A binder for this site faces a mixed chemical problem. Its target, a CHC2-type zinc finger domain-containing protein from Paraburkholderia, presents short strands and loops where aromatic rings lie beside arginines and backbone polar groups. A partner has to cover the rings while compensating any polar group it takes away from water.

The target's sequence is MPSDIIAVVSQFVSLQQGLRAYWGRCPFHDERGMTHFSVNPATQRFYCFGCGRGGGVDDFLRYIEERGKQR

The starting design, a 75-residue minibinder with two helices, is SKKKKLLKKLIEQKKDDTDIFFYYMDQLEKASGGEAEKIEREMRKLRRKIRKLIEKIEKLKEEIEAEEEEEEEED

A model of the two together, with the target as the first chain:
Amino acid sequence: MPSDIIAVVSQFVSLQQGLRAYWGRCPFHDERGMTHFSVNPATQRFYCFGCGRGGGVDDFLRYIEERGKQR
Amino acid sequence: SKKKKLLKKLIEQKKDDTDIFFYYMDQLEKASGGEAEKIEREMRKLRRKIRKLIEKIEKLKEEIEAEEEEEEEED
Repeated sequence: MPSDIIAVVSQFVSLQQGLRAYWGRCPFHDERGMTHFSVNPATQRFYCFGCGRGGGVDDFLRYIEERGKQR
Repeated sequence: SKKKKLLKKLIEQKKDDTDIFFYYMDQLEKASGGEAEKIEREMRKLRRKIRKLIEKIEKLKEEIEAEEEEEEEED
């Protein structure tokens, strides 16, 4: 199973490293040019401040699966 | 330059608020009852602040880019 959220998320999202967290575009909703999506390696959590989705690695993978099924 | 200093300040504020937000996400998982409700209220406040900061930062970046394209006239 996935052990590090950065390793898992980086397969789907281009992440830029900030001071304490990584940032990128949310993979769950369409919002061009906005870096609302954040991943915190210390807490092993993600959150999108645009769409409000968040959680751990398992939640991330679940949302990715949901996006892939729906158009 | 003054807008660039403001931009740096806003980015730092966003990072500080985001760090607190993730701390609360972790604490919420451990909390129950009234403590969980308090944490959720604080997280809602922080989410609103962070969204506003993201918007301000994007707007300011656009302004800086536009000004740099015109800036041959700046003293």

Every structure and binding outcome here comes from computation rather than experiment. Each step makes substitutions in the best design so far, the incumbent, and is judged against it.

Could K15L/F21S/R47I cost the binder some of its grip on the target? Yes, the predicted grip loosens, and no reliable bound arrangement emerges. In the starting design, first-helix K15 rests on the target's L19 and F21 on its Y47 and F49, while second-helix R47 also lies against Y47. Trading a ring for a small serine plausibly uncovers that aromatic patch, but the three substitutions cannot be judged separately.

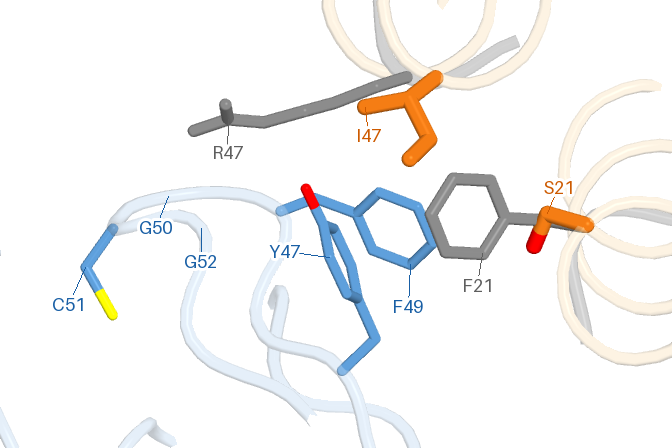
R47I and F21S near the target's Y47 and F49, with old side chains gray, new ones orange and target residues blue. In every panel, a dashed line is a polar contact in that particular model; the text follows the consensus of the predictions, so the two can differ.

How should we characterise the outcome of K14R? Predicted binding is essentially unchanged. Both long, positive side chains lie against the target's W23, so arginine seems to do the job lysine already does. A few contacts appear elsewhere without tipping the balance, and K14 stays.

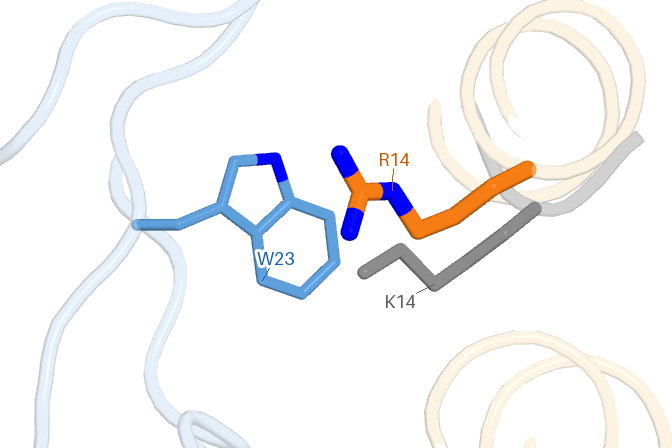
K14R beside the target's W23.

What would you expect from K15I? Expect stronger binding, according to the prediction. Isoleucine touches the target's L19 just as lysine does, but a branched hydrocarbon probably suits a leucine neighbour better than a flexible, charged chain. The binder's R51, on the second helix, also gains a hydrogen bond to the backbone of the target's F49. This variant becomes the incumbent.

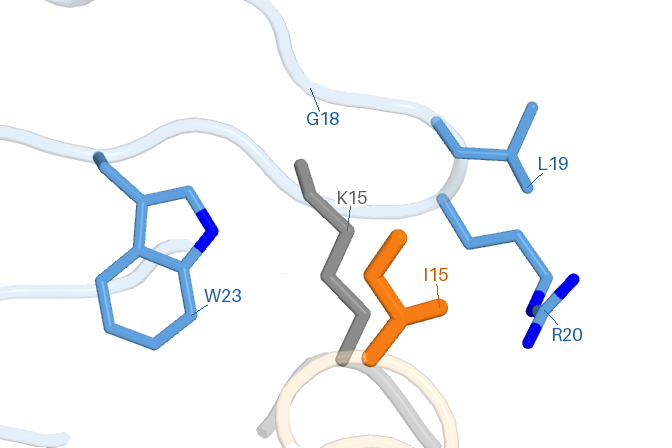
K15I beside the target's L19 and neighbouring residues.

Should the E67D variant be considered a downgrade? No, it is predicted to be a lateral move. This second-helix position makes no lasting contact with the target as either acid, so shortening it has little to disturb. The incumbent stands.

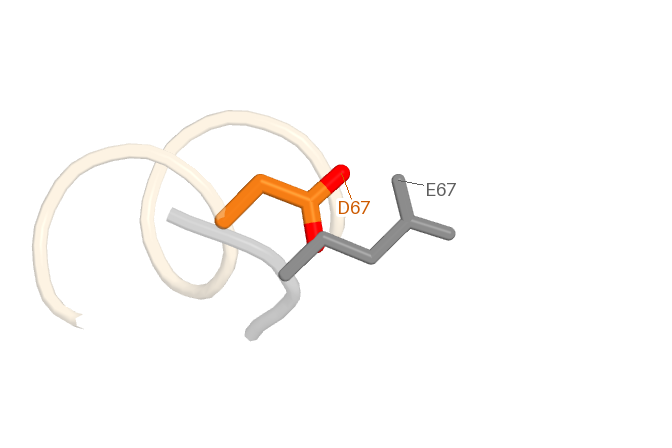
E67D, with no target residue near enough to draw.

Might I15E/D19S/E74D weaken the binder's hold? No, the modelled hold tightens, and all three substitutions are carried forward. Where isoleucine touches only the target's L19, E15 lies against G18, L19 and W23, and hydrogen-bonds to W23 and to the backbone of L19, R20 and A21. A carboxylate is well suited to collecting the NH groups of a loop and an indole ring.

One turn along the helix, S19 replaces the aspartate's packing and salt bridge with a hydrogen bond to the same target residue, R20. Position 74 stays clear of the target. Elsewhere, the binder's I11 reaches L19, while its M25 leaves R45 and its R51 loses a bond to the G50 backbone. The E15 network is the likeliest source of the gain, though this step does not isolate it.

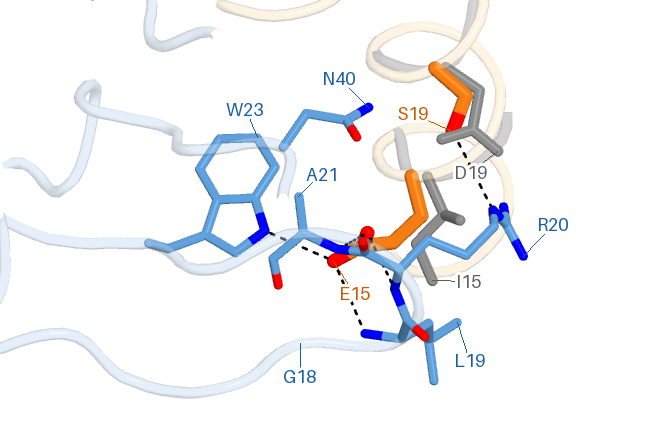
I15E and D19S with the target's G18, L19, R20, A21, W23 and N40.

How does binding fare with E58S? It is computed to be about the same. Serine, like glutamate, touches the target's M34 from the second helix, which suggests that this contact needs neither length nor charge. E58 is retained.

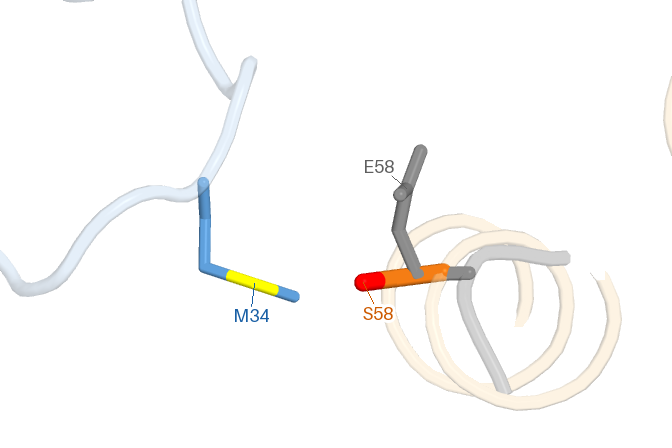
E58S beside the target's M34.

What should happen if we apply D26V? Expect stronger binding, in the model at least. The first-helix aspartate forms a salt bridge with the target's R45, and valine gives this up to pack against T43. An exposed ion pair can be worth little once the cost of shedding water is paid, and the binder's E29 still pairs with R45. A small nonpolar contact may therefore be the better bargain. V26 joins the incumbent.

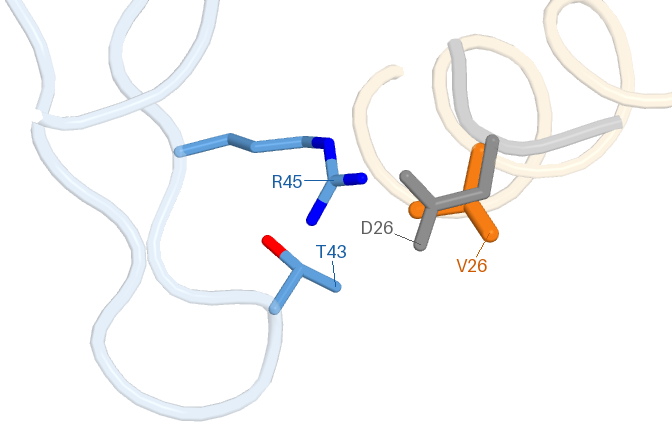
D26V with the target's T43 and R45.

Is K2R a step down from the incumbent? No, the prediction puts the two about level. Near the start of the first helix, neither lysine nor arginine engages the target consistently, and the charge is conserved. The substitution is not kept.

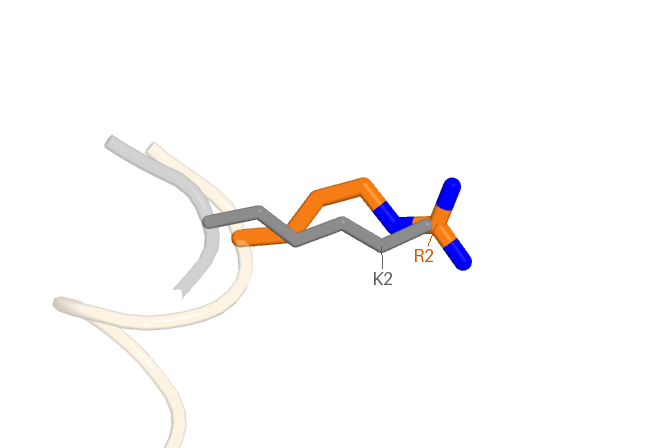
K2R, with no target residue within drawing distance.

Could E15D cost the binder some grip? Yes, the predicted grip loosens. Aspartate still touches the target's L19 and hydrogen-bonds to its backbone and to W23. However, it loses the bonds to the R20 and A21 backbone, along with the packing on G18 and W23. With the charge unchanged and only one methylene removed, we can infer that reach matters here. E15 stays.

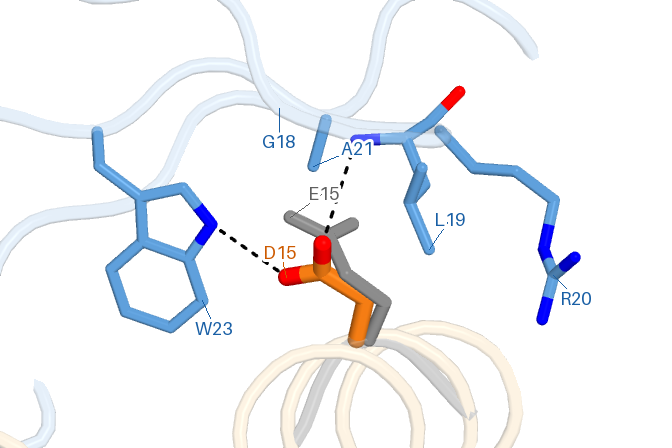
E15D beside the target's G18 to A21 loop and W23.

How would you describe the effect of E15K/R51K/E58R? Predicted binding is severely impaired. Lysine at 15 keeps only the contact with the target's L19, and as a hydrogen-bond donor it cannot stand in for a carboxylate. K51 still rests on F49 but lacks arginine's bond to that residue's backbone, R58 only grazes M34, and the binder's S19 lets go of R20. Losing the loop network probably matters most, although the blame may be shared. None of these is adopted.

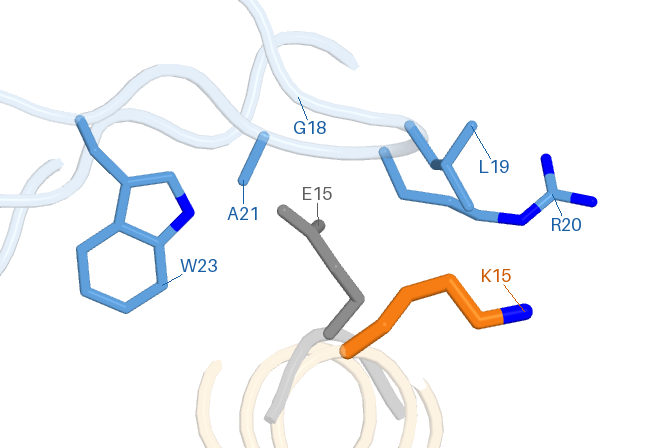
E15K with the target's G18, L19, R20, A21 and W23.

What would you anticipate from E15Y/I54V/E58V? Expect much weaker binding, by the calculation. Tyrosine covers the target's G18, L19 and W23 as glutamate does, yet makes none of its hydrogen bonds, suggesting that covering the surface is not enough. On the second helix, V54 keeps isoleucine's contact with the target's H36 and adds M34, while V58 loses touch with M34. Their share in the decline is unknown, and the incumbent remains.

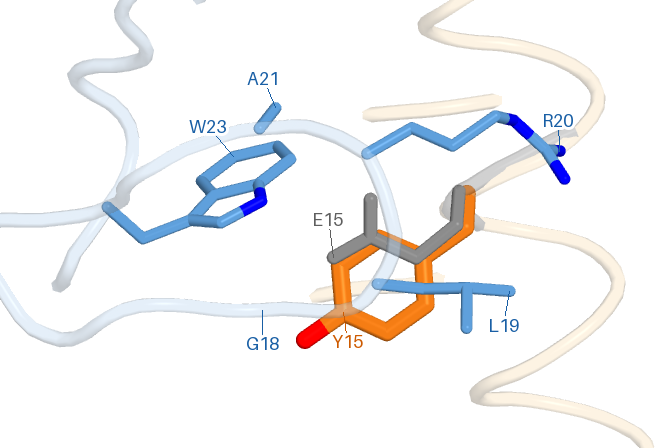
E15Y beside the target's G18 to A21 loop and W23.

Should we count F21L/I50M/E58W as a downgrade? Yes, it is a predicted downgrade, and it is set aside. Each new side chain keeps its predecessor's partners on the target: L21 meets Y47 and F49, M50 meets F49, and W58 meets M34. The binder's R51 even gains a salt bridge with the target's E31. The contacts therefore do not explain the result, though leucine may fit two aromatic neighbours less well than a flat ring does.

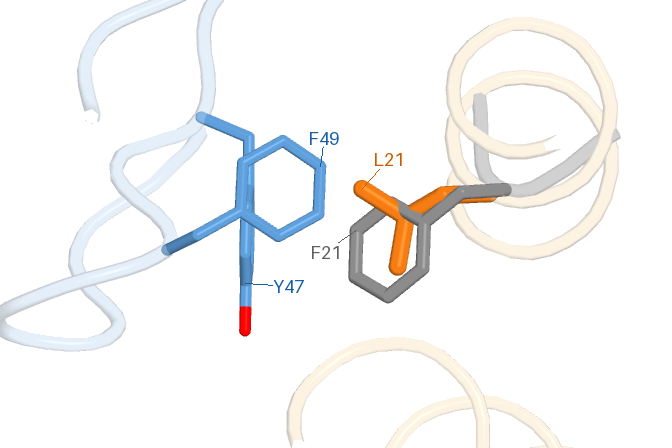
F21L with the target's Y47 and F49.

Does K14Y/E15Y/F21W put the binder's grip at risk? Yes, the modelled grip loosens sharply. Y14 leaves the target's W23 for T35, touching it and bonding to its backbone. Y15 manages a hydrogen bond to W23 but none to the loop backbone, while W21 still meets Y47 and F49. Despite some new contacts elsewhere, the binder's T18, S19 and M25 lose their hold on W23, R20 and G54 respectively. Three bulkier rings may be shifting the first helix out of place. The incumbent is kept.

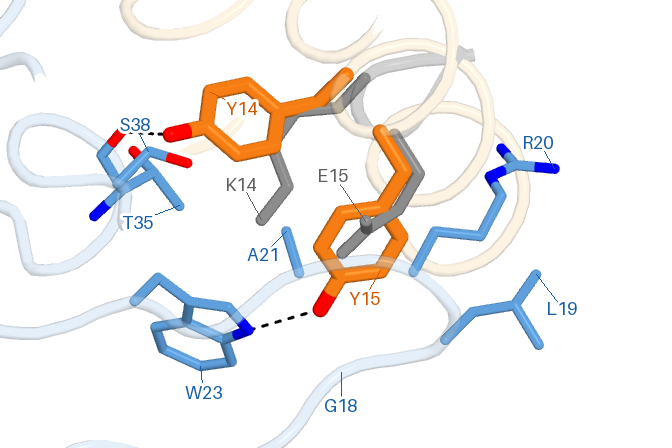
E15Y and K14Y with the target's G18 to A21 loop, W23, T35 and S38.

What does K9R do to binding? The prediction is essentially unchanged. Although it sits on the first helix, position 9 has no persistent target partner before or after this exchange of positive side chains. K9 stays.

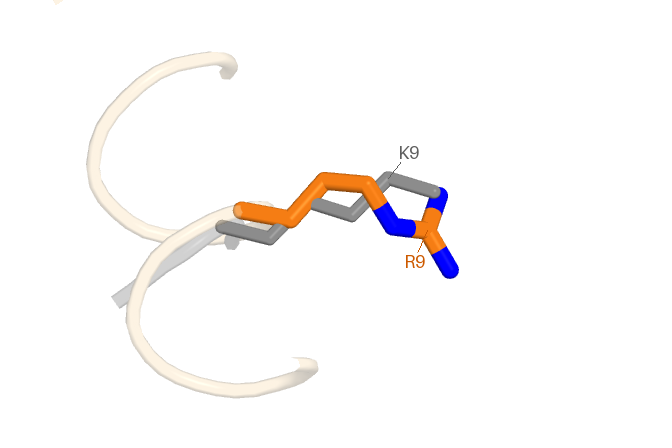
K9R, with no target residue close enough to show.

What would you expect on testing E15K/V26Q/R47W? Expect far weaker binding, with the model unable to place the binder confidently. In the incumbent, E15 holds the target's loop, V26 touches its T43, and the binder's R47 lies on Y47 and F49 while hydrogen-bonding to the backbone of F49 and G50. Three separate attachments are thus altered at once, and without a dependable structure we cannot apportion the loss. Nothing is carried forward.

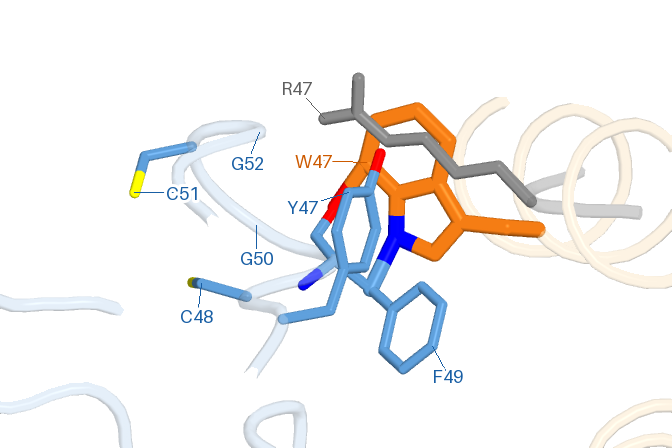
R47W beside the target's Y47 to G52 stretch.

Would I11L/K14R/E15L rank below the incumbent? Yes, far below in predicted binding. Position 11 loses a marginal touch on the target's L19, and R14 stays on W23. Leucine at 15 packs against L19 and R20, but its side chain cannot hydrogen-bond, and the binder's S19 also loses its bond to R20. New second-helix packing does not compensate. Since K14R alone was neutral earlier, suspicion falls mainly on the missing glutamate, which the incumbent keeps.

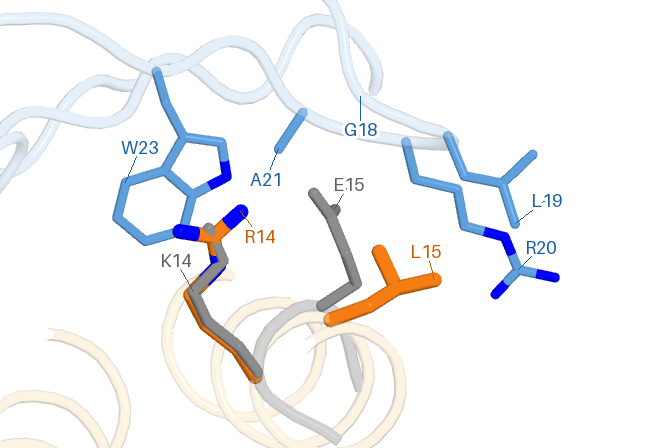
E15L and K14R with the target's G18, L19, R20, A21 and W23.

Could E12R loosen the binder's hold? No, the predicted hold stays much as before. This first-helix glutamate rests against the target's L19, and arginine only brushes it. Tolerance of a charge reversal suggests that the contact is peripheral. E12 remains.

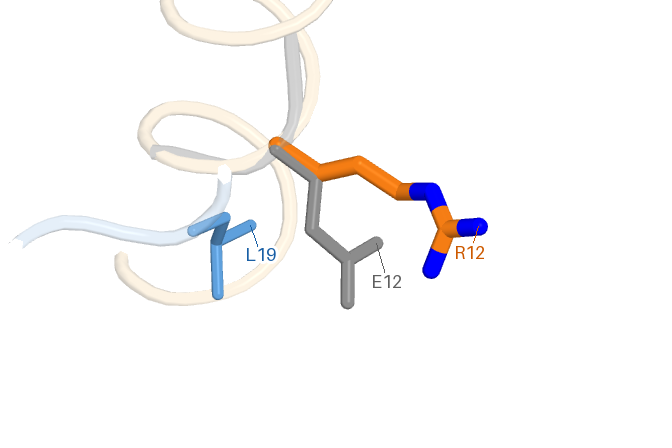
E12R beside the target's L19.

How should we characterise D16Y? Computed binding is about unchanged. Tyrosine gives up the first-helix aspartate's salt bridge with the target's R20 and scarcely reaches that residue. The binder's S19 loses its hydrogen bond to R20 too, while E15 gains packing against it. These polar links to the arginine side chain appear dispensable, or else the new packing offsets them. D16 is retained.

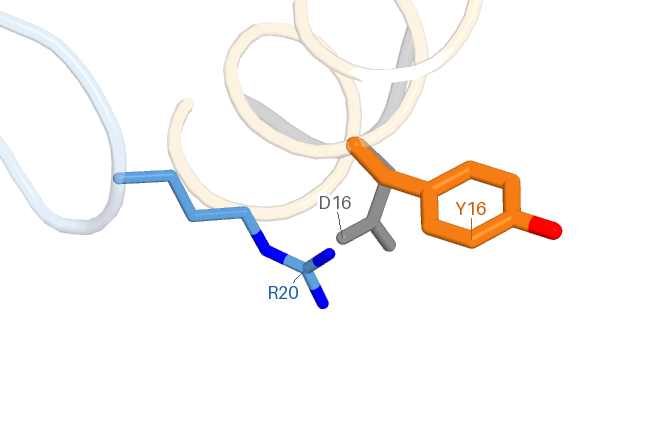
D16Y beside the target's R20.

The best design overall is the one made in the seventh step, carrying K15E/D19S/D26V/E74D relative to the start. It is predicted to bind far better than the starting design, with a confidently modelled interface.

Its sequence is SKKKKLLKKLIEQKEDDTSIFFYYMVQLEKASGGEAEKIEREMRKLRRKIRKLIEKIEKLKEEIEAEEEEEEEDD

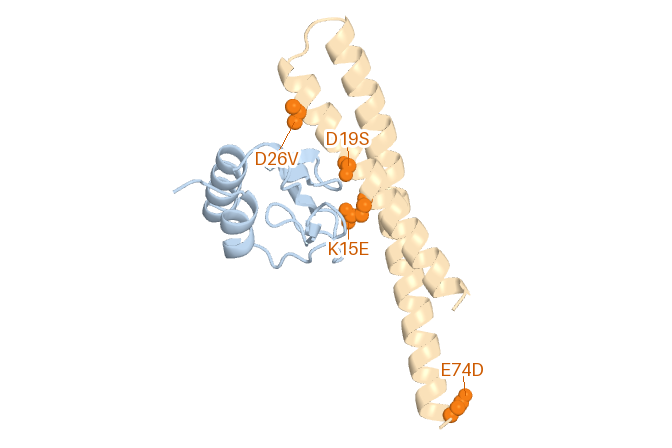
The whole final complex, with the target pale blue, the binder pale orange and side chains that differ from the start as orange spheres.

So what does this target want? Above all, the predictions favor glutamate at binder position 15, an acceptor long enough to reach the backbone of the target's L19, R20 and A21 as well as W23. Aspartate falls short, and every variant replacing that glutamate with lysine, tyrosine or leucine fares much worse, though always alongside other substitutions. At position 26, they favor a small nonpolar side chain against the target's T43 over an acid paired with R45.

The favored design also covers the target's Y47 and F49 with F21, and lays F22 across the strands around Y47, although F22 is never varied. Its R47 and R51 combine packing on F49 with hydrogen bonds to the target's backbone. Variants altering F21 or either arginine all decline, but only in combinations, so preserving them is a cautious inference. Binder positions 2, 9, 12, 14, 16, 58 and 67 tolerate the single substitutions tried. The predictions argue against trading the loop's hydrogen bonds for bulk, and against assuming that every salt bridge is worth keeping.